The target was the copper chaperone PCu(A)C from Burkholderiales, possibly a single domain of it: MTFISCLMTLLKEKFMKDLFVMFLLLMASASVRAEVTIDNPWVRATVPQQKFTGAFMQITSSTPARLVAAQSPVAEHLEIHEMKMESGVMKMREVPGLSILPGKVVQLSPGGYHVMFMGLKHQVKDGDMVPIKLIFERPDRQNEVVEIKAIARPLNAGSEKSE

The starting design was an 89-residue minibinder: MPELRRERVGDSIIFTLILDGKTYRFRLPPGEERDRIFDELREAYERGDYDRALELAERLSEVLNRRNSMEDFAMALYLDELVREIRRE

The site was a set of target strands rich in methionine (M83, M90, M92, M116, M118), bordered by R44 and by loops around Q50, P110 and N156. The binder covered it mainly with helix 3, including M70, F73, A74, L77, Y78 and D80. Binder strand 3 ran beside target V89 and M90, while helix 2 and the following loop met the target's V47 to K51 stretch.

All structures here were computed, and every verdict reflects a predicted interface score, not a measured affinity. Each variant was built on, and compared with, the best design so far, called the working design.

The first variant, N68->W with F73->W, scored below the starting design. W68 kept a hydrogen bond to the backbone of target Q49 but lost the one to K51. W73 reached further across the target, to G54 and H114, yet its binder neighbors M70 and A74 each lost hold of a methionine. The bulky rings may have crowded the interface.

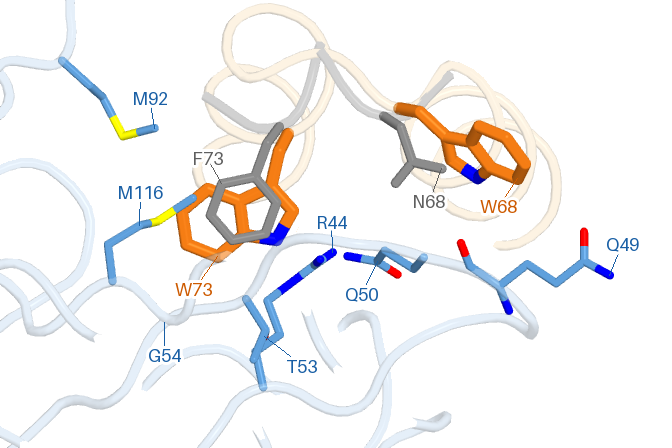
Mutations F73->W and N68->W near target Q49, T53, M92 and M116, with old side chains gray, new ones orange and target residues blue. Throughout, dashed lines are the polar contacts of just the one model drawn; the text follows the consensus of the predictions, so the two can differ.

F26->Y with A74->L was predicted to impair binding. Y26 lay against target M90, as the phenylalanine had. The leucine extended to target M90 and K91, while binder Y78 lost M90, suggesting that the larger side chain displaced a neighbor instead of filling empty space.

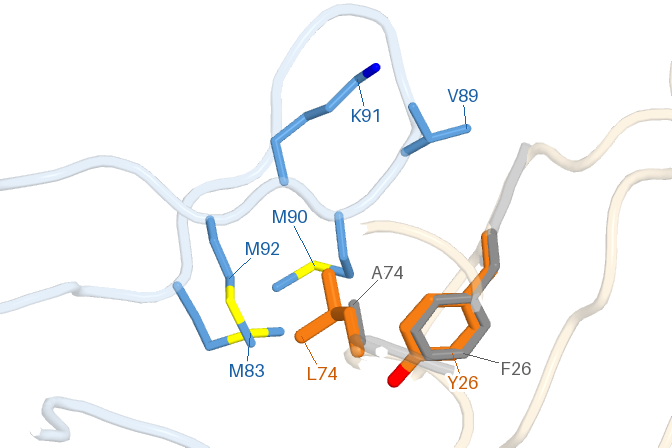
A74->L and F26->Y beside target M83, M90, K91 and M92.

The pair R27->E and N65->V was predicted to be tolerated, scoring level with the working design. E27 only grazed target V89. Valine still touched target V47 and Q50 but could not make the asparagine's hydrogen bond to R44, so that bond appeared dispensable. Neither mutation was kept.

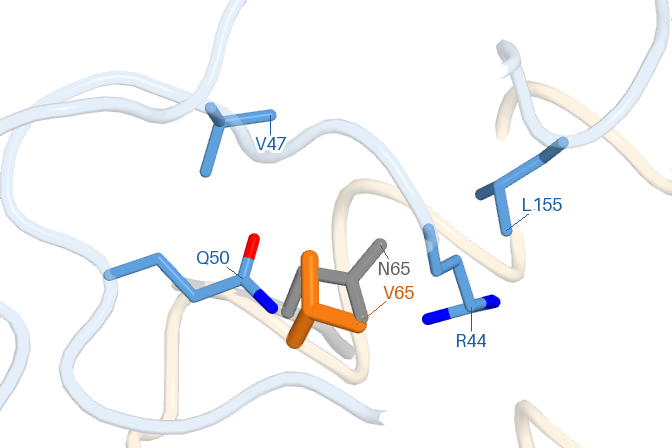
N65->V among target R44, V47, Q50 and L155.

F73->D, L77->K and R84->F together scored far below the working design. The binder could no longer be placed reliably, leaving no new contacts to interpret. F73 and L77 had both touched target M92, and putting charges against such a nonpolar surface is a plausible cause. R84 had also hydrogen-bonded to target S159, which a phenylalanine side chain cannot do.

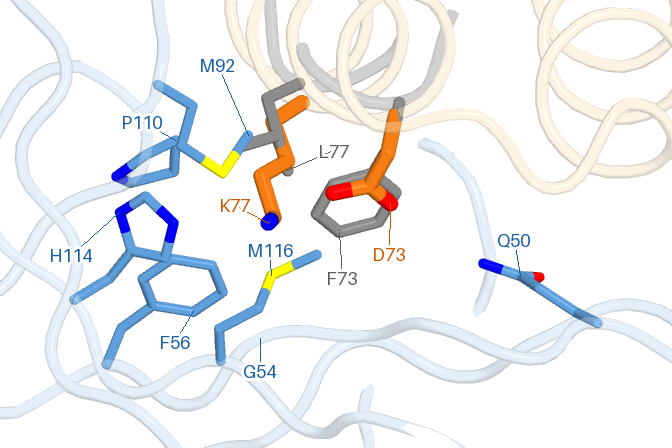
L77->K and F73->D with target F56, M92, P110 and M116.

Combining N65->S, Y78->F and D80->E was predicted to improve binding. Aspartate 80 had formed a salt bridge with target R44. Glutamate, one methylene longer, bridged to both R44 and R153 and rested against W42, P110 and L155. S65 kept only target Q50, and F78 kept M83 and G111. The glutamate's reach was the likeliest explanation, though it was not tested alone. This variant became the working design.

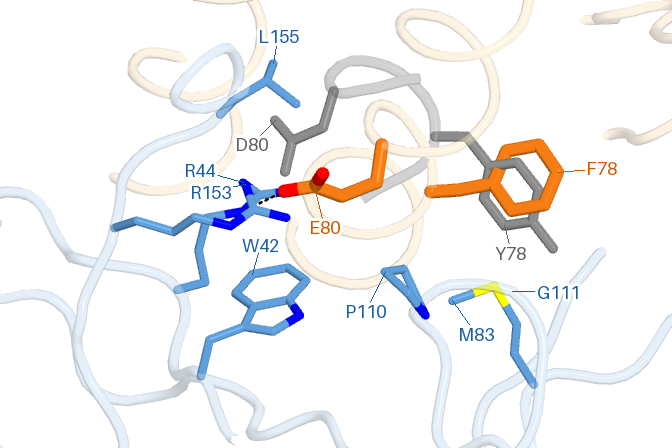
D80->E and Y78->F with target W42, R44, M83, G111 and R153.

F26->H, A57->M and L79->I were predicted to be severely damaging as a set. H26 gained a hydrogen bond to the backbone of target M90, but neither M57 nor I79 held the target steadily, whereas L79 had leaned on its L155. Hydrogen bonds from the binder's backbone to target R44 and N156 also vanished, hinting that the helices had shifted.

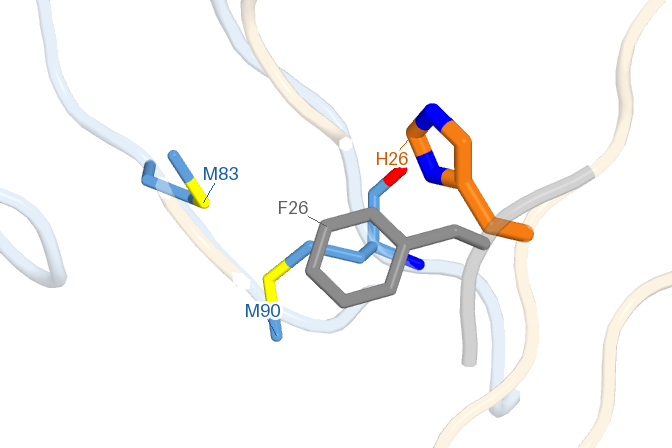
F26->H next to target M83 and M90.

The variant carrying S65->L, L77->N and E80->D was inferior by the score. L65 added contact with target L155. N77 made hydrogen bonds to target R44 and P110 but gave up the leucine's contacts with F56, M83 and H114. The shorter D80 retained target R44 and found N156, while losing R153 and W42. New hydrogen bonds apparently did not repay the lost nonpolar contact and salt bridge.

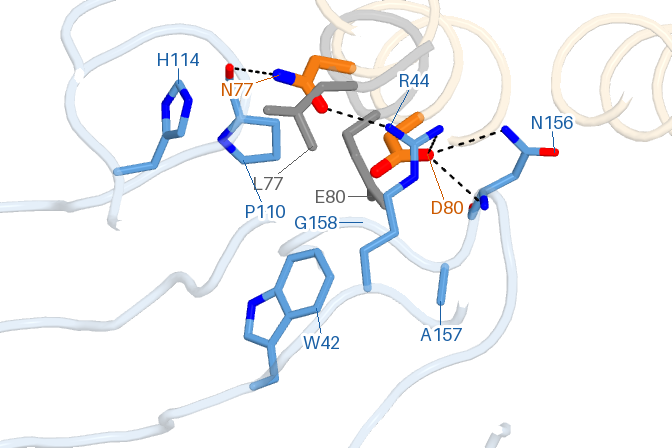
E80->D and L77->N near target W42, R44, P110 and N156.

With N68->D, L77->D and E80->D, the design scored far lower than the working design. D68 lost the hydrogen bonds to the backbone of target Q49 and K51. D77 and D80 both paired with target R44, but R153 was left unpaired. Clustered carboxylates, one of them beside the ring of target F56, were probably costly to strip of water.

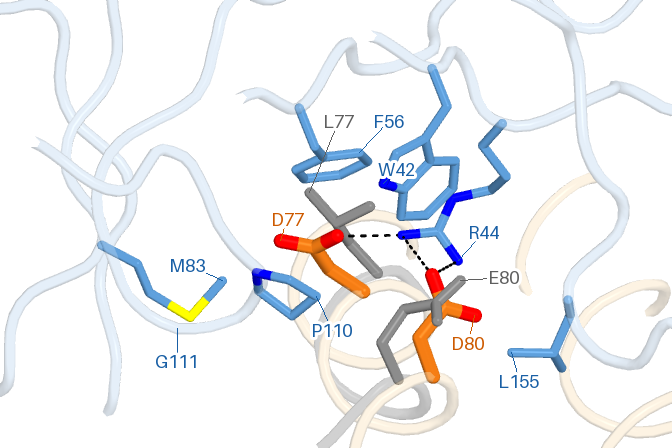
L77->D and E80->D around target W42, R44, F56 and P110.

E58->F, S61->N and F78->L were jointly predicted to be harmless, with no real gain. F58 settled against target L155 and N156, and N61 preserved the serine's hydrogen bond to R44. L78 lost the ring's contacts with target M83 and G111. Gains and losses may have cancelled, and the working design stood.

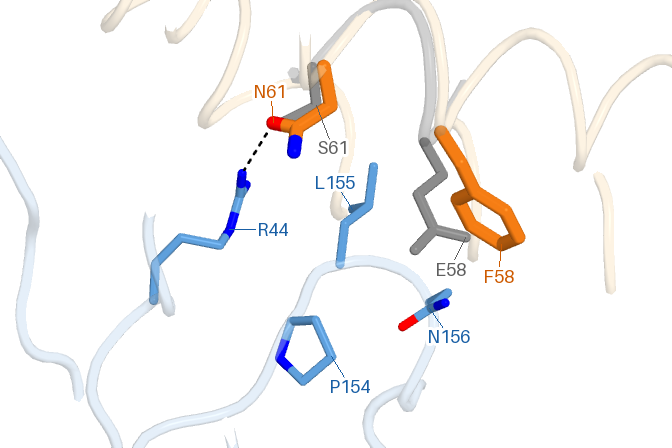
E58->F and S61->N beside target R44, P154, L155 and N156.

S69->G with E80->N was predicted to be harmful. Binder position 69 merely brushed target F52 in either form. The neutral N80 hydrogen-bonded to the backbone of target L155 but forfeited the salt bridges to R44 and R153. That loss seemed the likelier cause, although glycine might also have loosened the binder's loop.

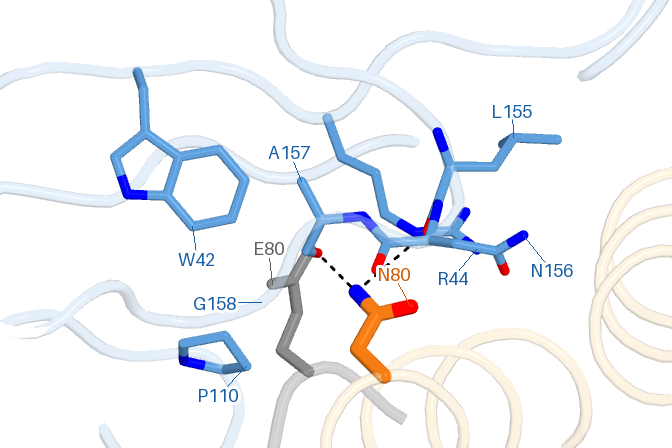
E80->N with target W42, R44, L155 and N156.

T23->E with F73->A scored above the working design. Binder position 23 stayed on the fringe of target M85. Alanine kept contact with target F52 but gave up T53 and M116. Meanwhile, binder L77 traded target M83 and P110 for R44 and G54, and binder R25 gained a hydrogen bond to the backbone of target G88. Removing the ring may have let the binder seat better, consistent with the earlier tryptophan result, but E23 could also have contributed. Both mutations were carried forward.

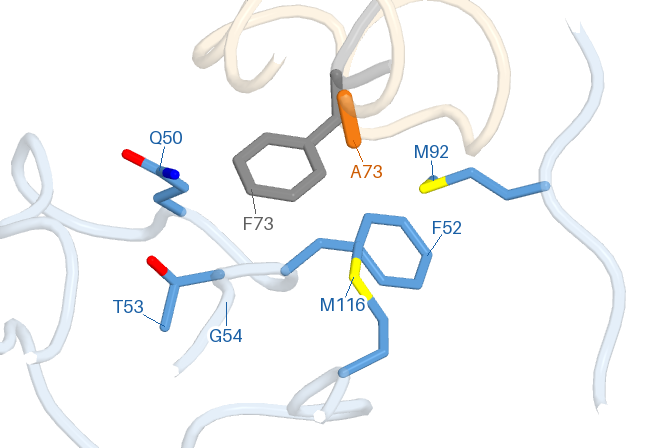
F73->A facing target F52, T53, G54 and M116.

E62->D plus M70->L left the score essentially unchanged and was not adopted. D62 still touched target V47. L70 lost target H81 but retained F52, M92 and M118, so another nonpolar side chain seemed adequate there. Binder E80 also lost its salt bridge to target R153, a caution against attributing too much to that bridge alone.

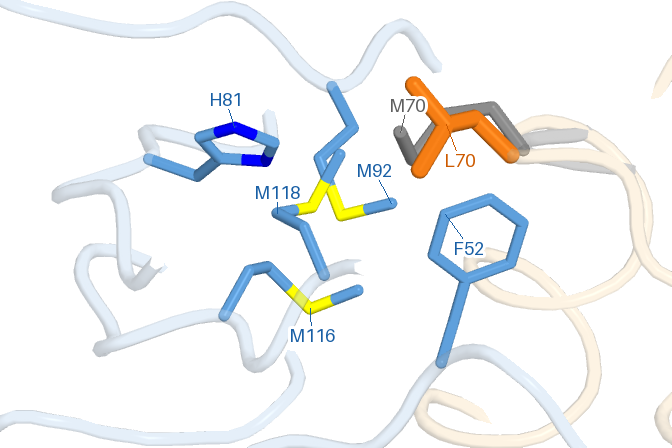
M70->L against target F52, H81, M92 and M118.

The predictions tolerated E62->V with E81->T, without preferring them. Valine touched target V47 as glutamate had, suggesting that the charge was unimportant. Binder position 81 remained at the margin, near target P110. The working design was retained.

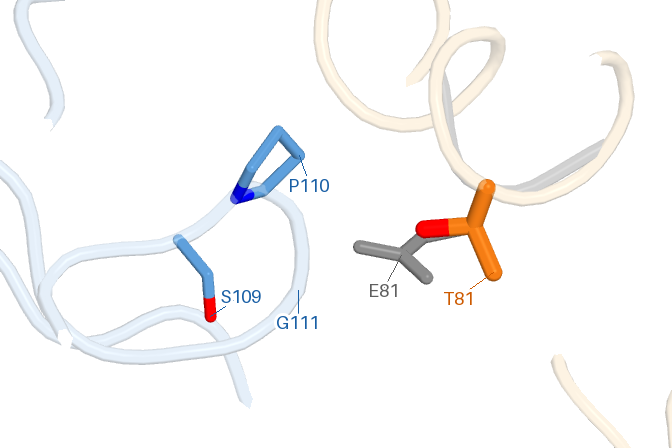
E81->T near target S109, P110 and G111.

R42->K, E62->D and M70->L together scored on a par with the working design, which stayed in place. D62 and L70 repeated their earlier contacts. Binder position 42, in helix 1, had no lasting contact with the target as either arginine or lysine, which fitted the lack of any added effect.

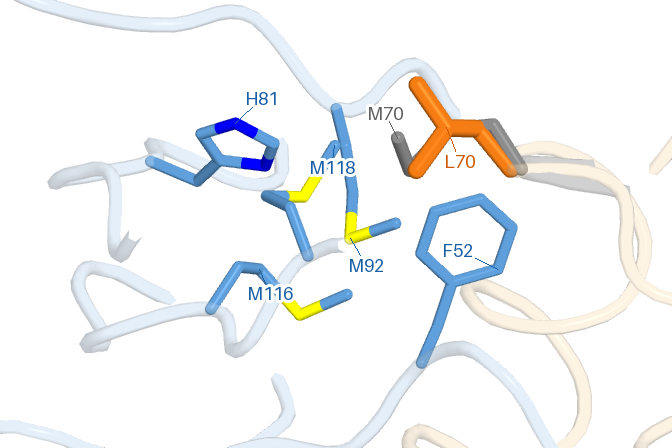
M70->L with target F52, H81, M92, M116 and M118.

Introducing L77->H and E80->H was predicted to impair binding. H77 kept its backbone hydrogen bond to target R44 and touched M92 and M116, but lost G54. H80 still lay against target W42 and P110 and formed no salt bridge. Covering a similar surface was apparently not enough with a more polar residue at 77 and no negative charge at 80.

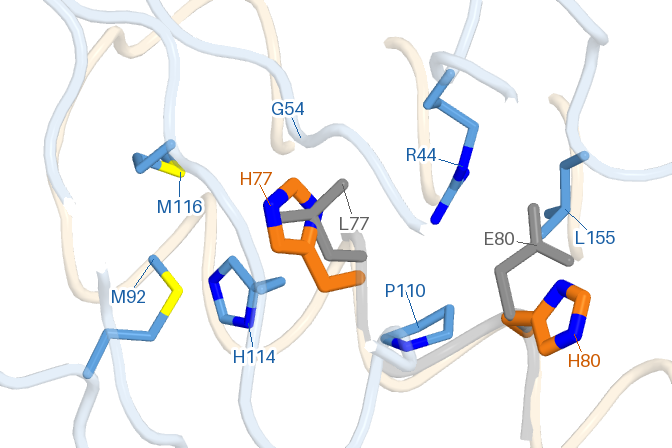
L77->H and E80->H among target R44, G54, M92, P110 and M116.

Y24->I with E81->Q was neither superior nor inferior by the score. Isoleucine maintained the contact with target M90, so an aromatic ring seemed unnecessary. Q81 gained a hydrogen bond to the backbone of target P110, with no evident net benefit. These mutations were left behind.

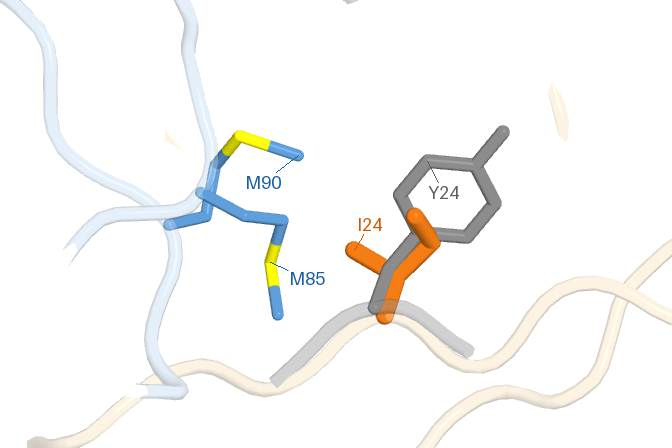
Y24->I beside target M85 and M90.

The best design overall carried T23->E, N65->S, F73->A, Y78->F and D80->E. It scored far above the start, and its interface was predicted with confidence: MPELRRERVGDSIIFTLILDGKEYRFRLPPGEERDRIFDELREAYERGDYDRALELAERLSEVLSRRNSMEDAAMALFLEELVREIRRE

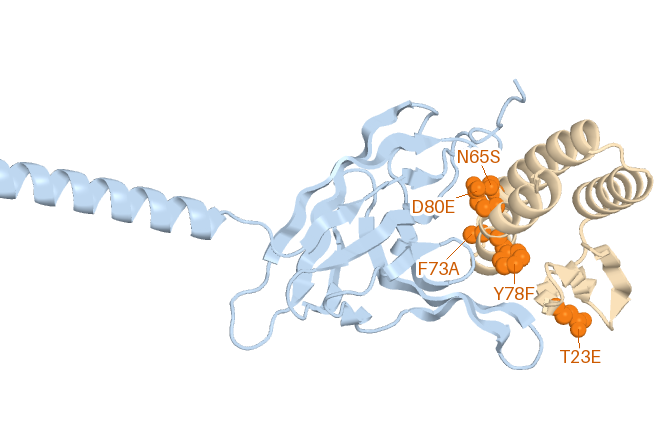
The whole final complex, with the target pale blue, the binder pale orange and side chains that differ from the start as orange spheres.

Bearing in mind that mutations were always tested in groups, the predictions favored a binder that laid modestly sized nonpolar side chains across the target's methionine-rich strands. That meant methionine or leucine at binder position 70, alanine at 73 and 74, and leucine at 77. Beside this patch, they favored glutamate at 80, long enough to lie along target W42 and reach both R44 and R153.

At the edges, the favored design kept binder N68 hydrogen-bonded to the target's Q49 to K51 loop, L79 against target L155, and F26 against target M90, with R25 bonded to the M90 backbone. Binder positions 24, 62 and 81 were more forgiving. The predictions disfavored variants that added bulk at 73 or 74, put polar or charged residues at 77, or shortened or neutralized the acid at 80, even when those variants gained new contacts.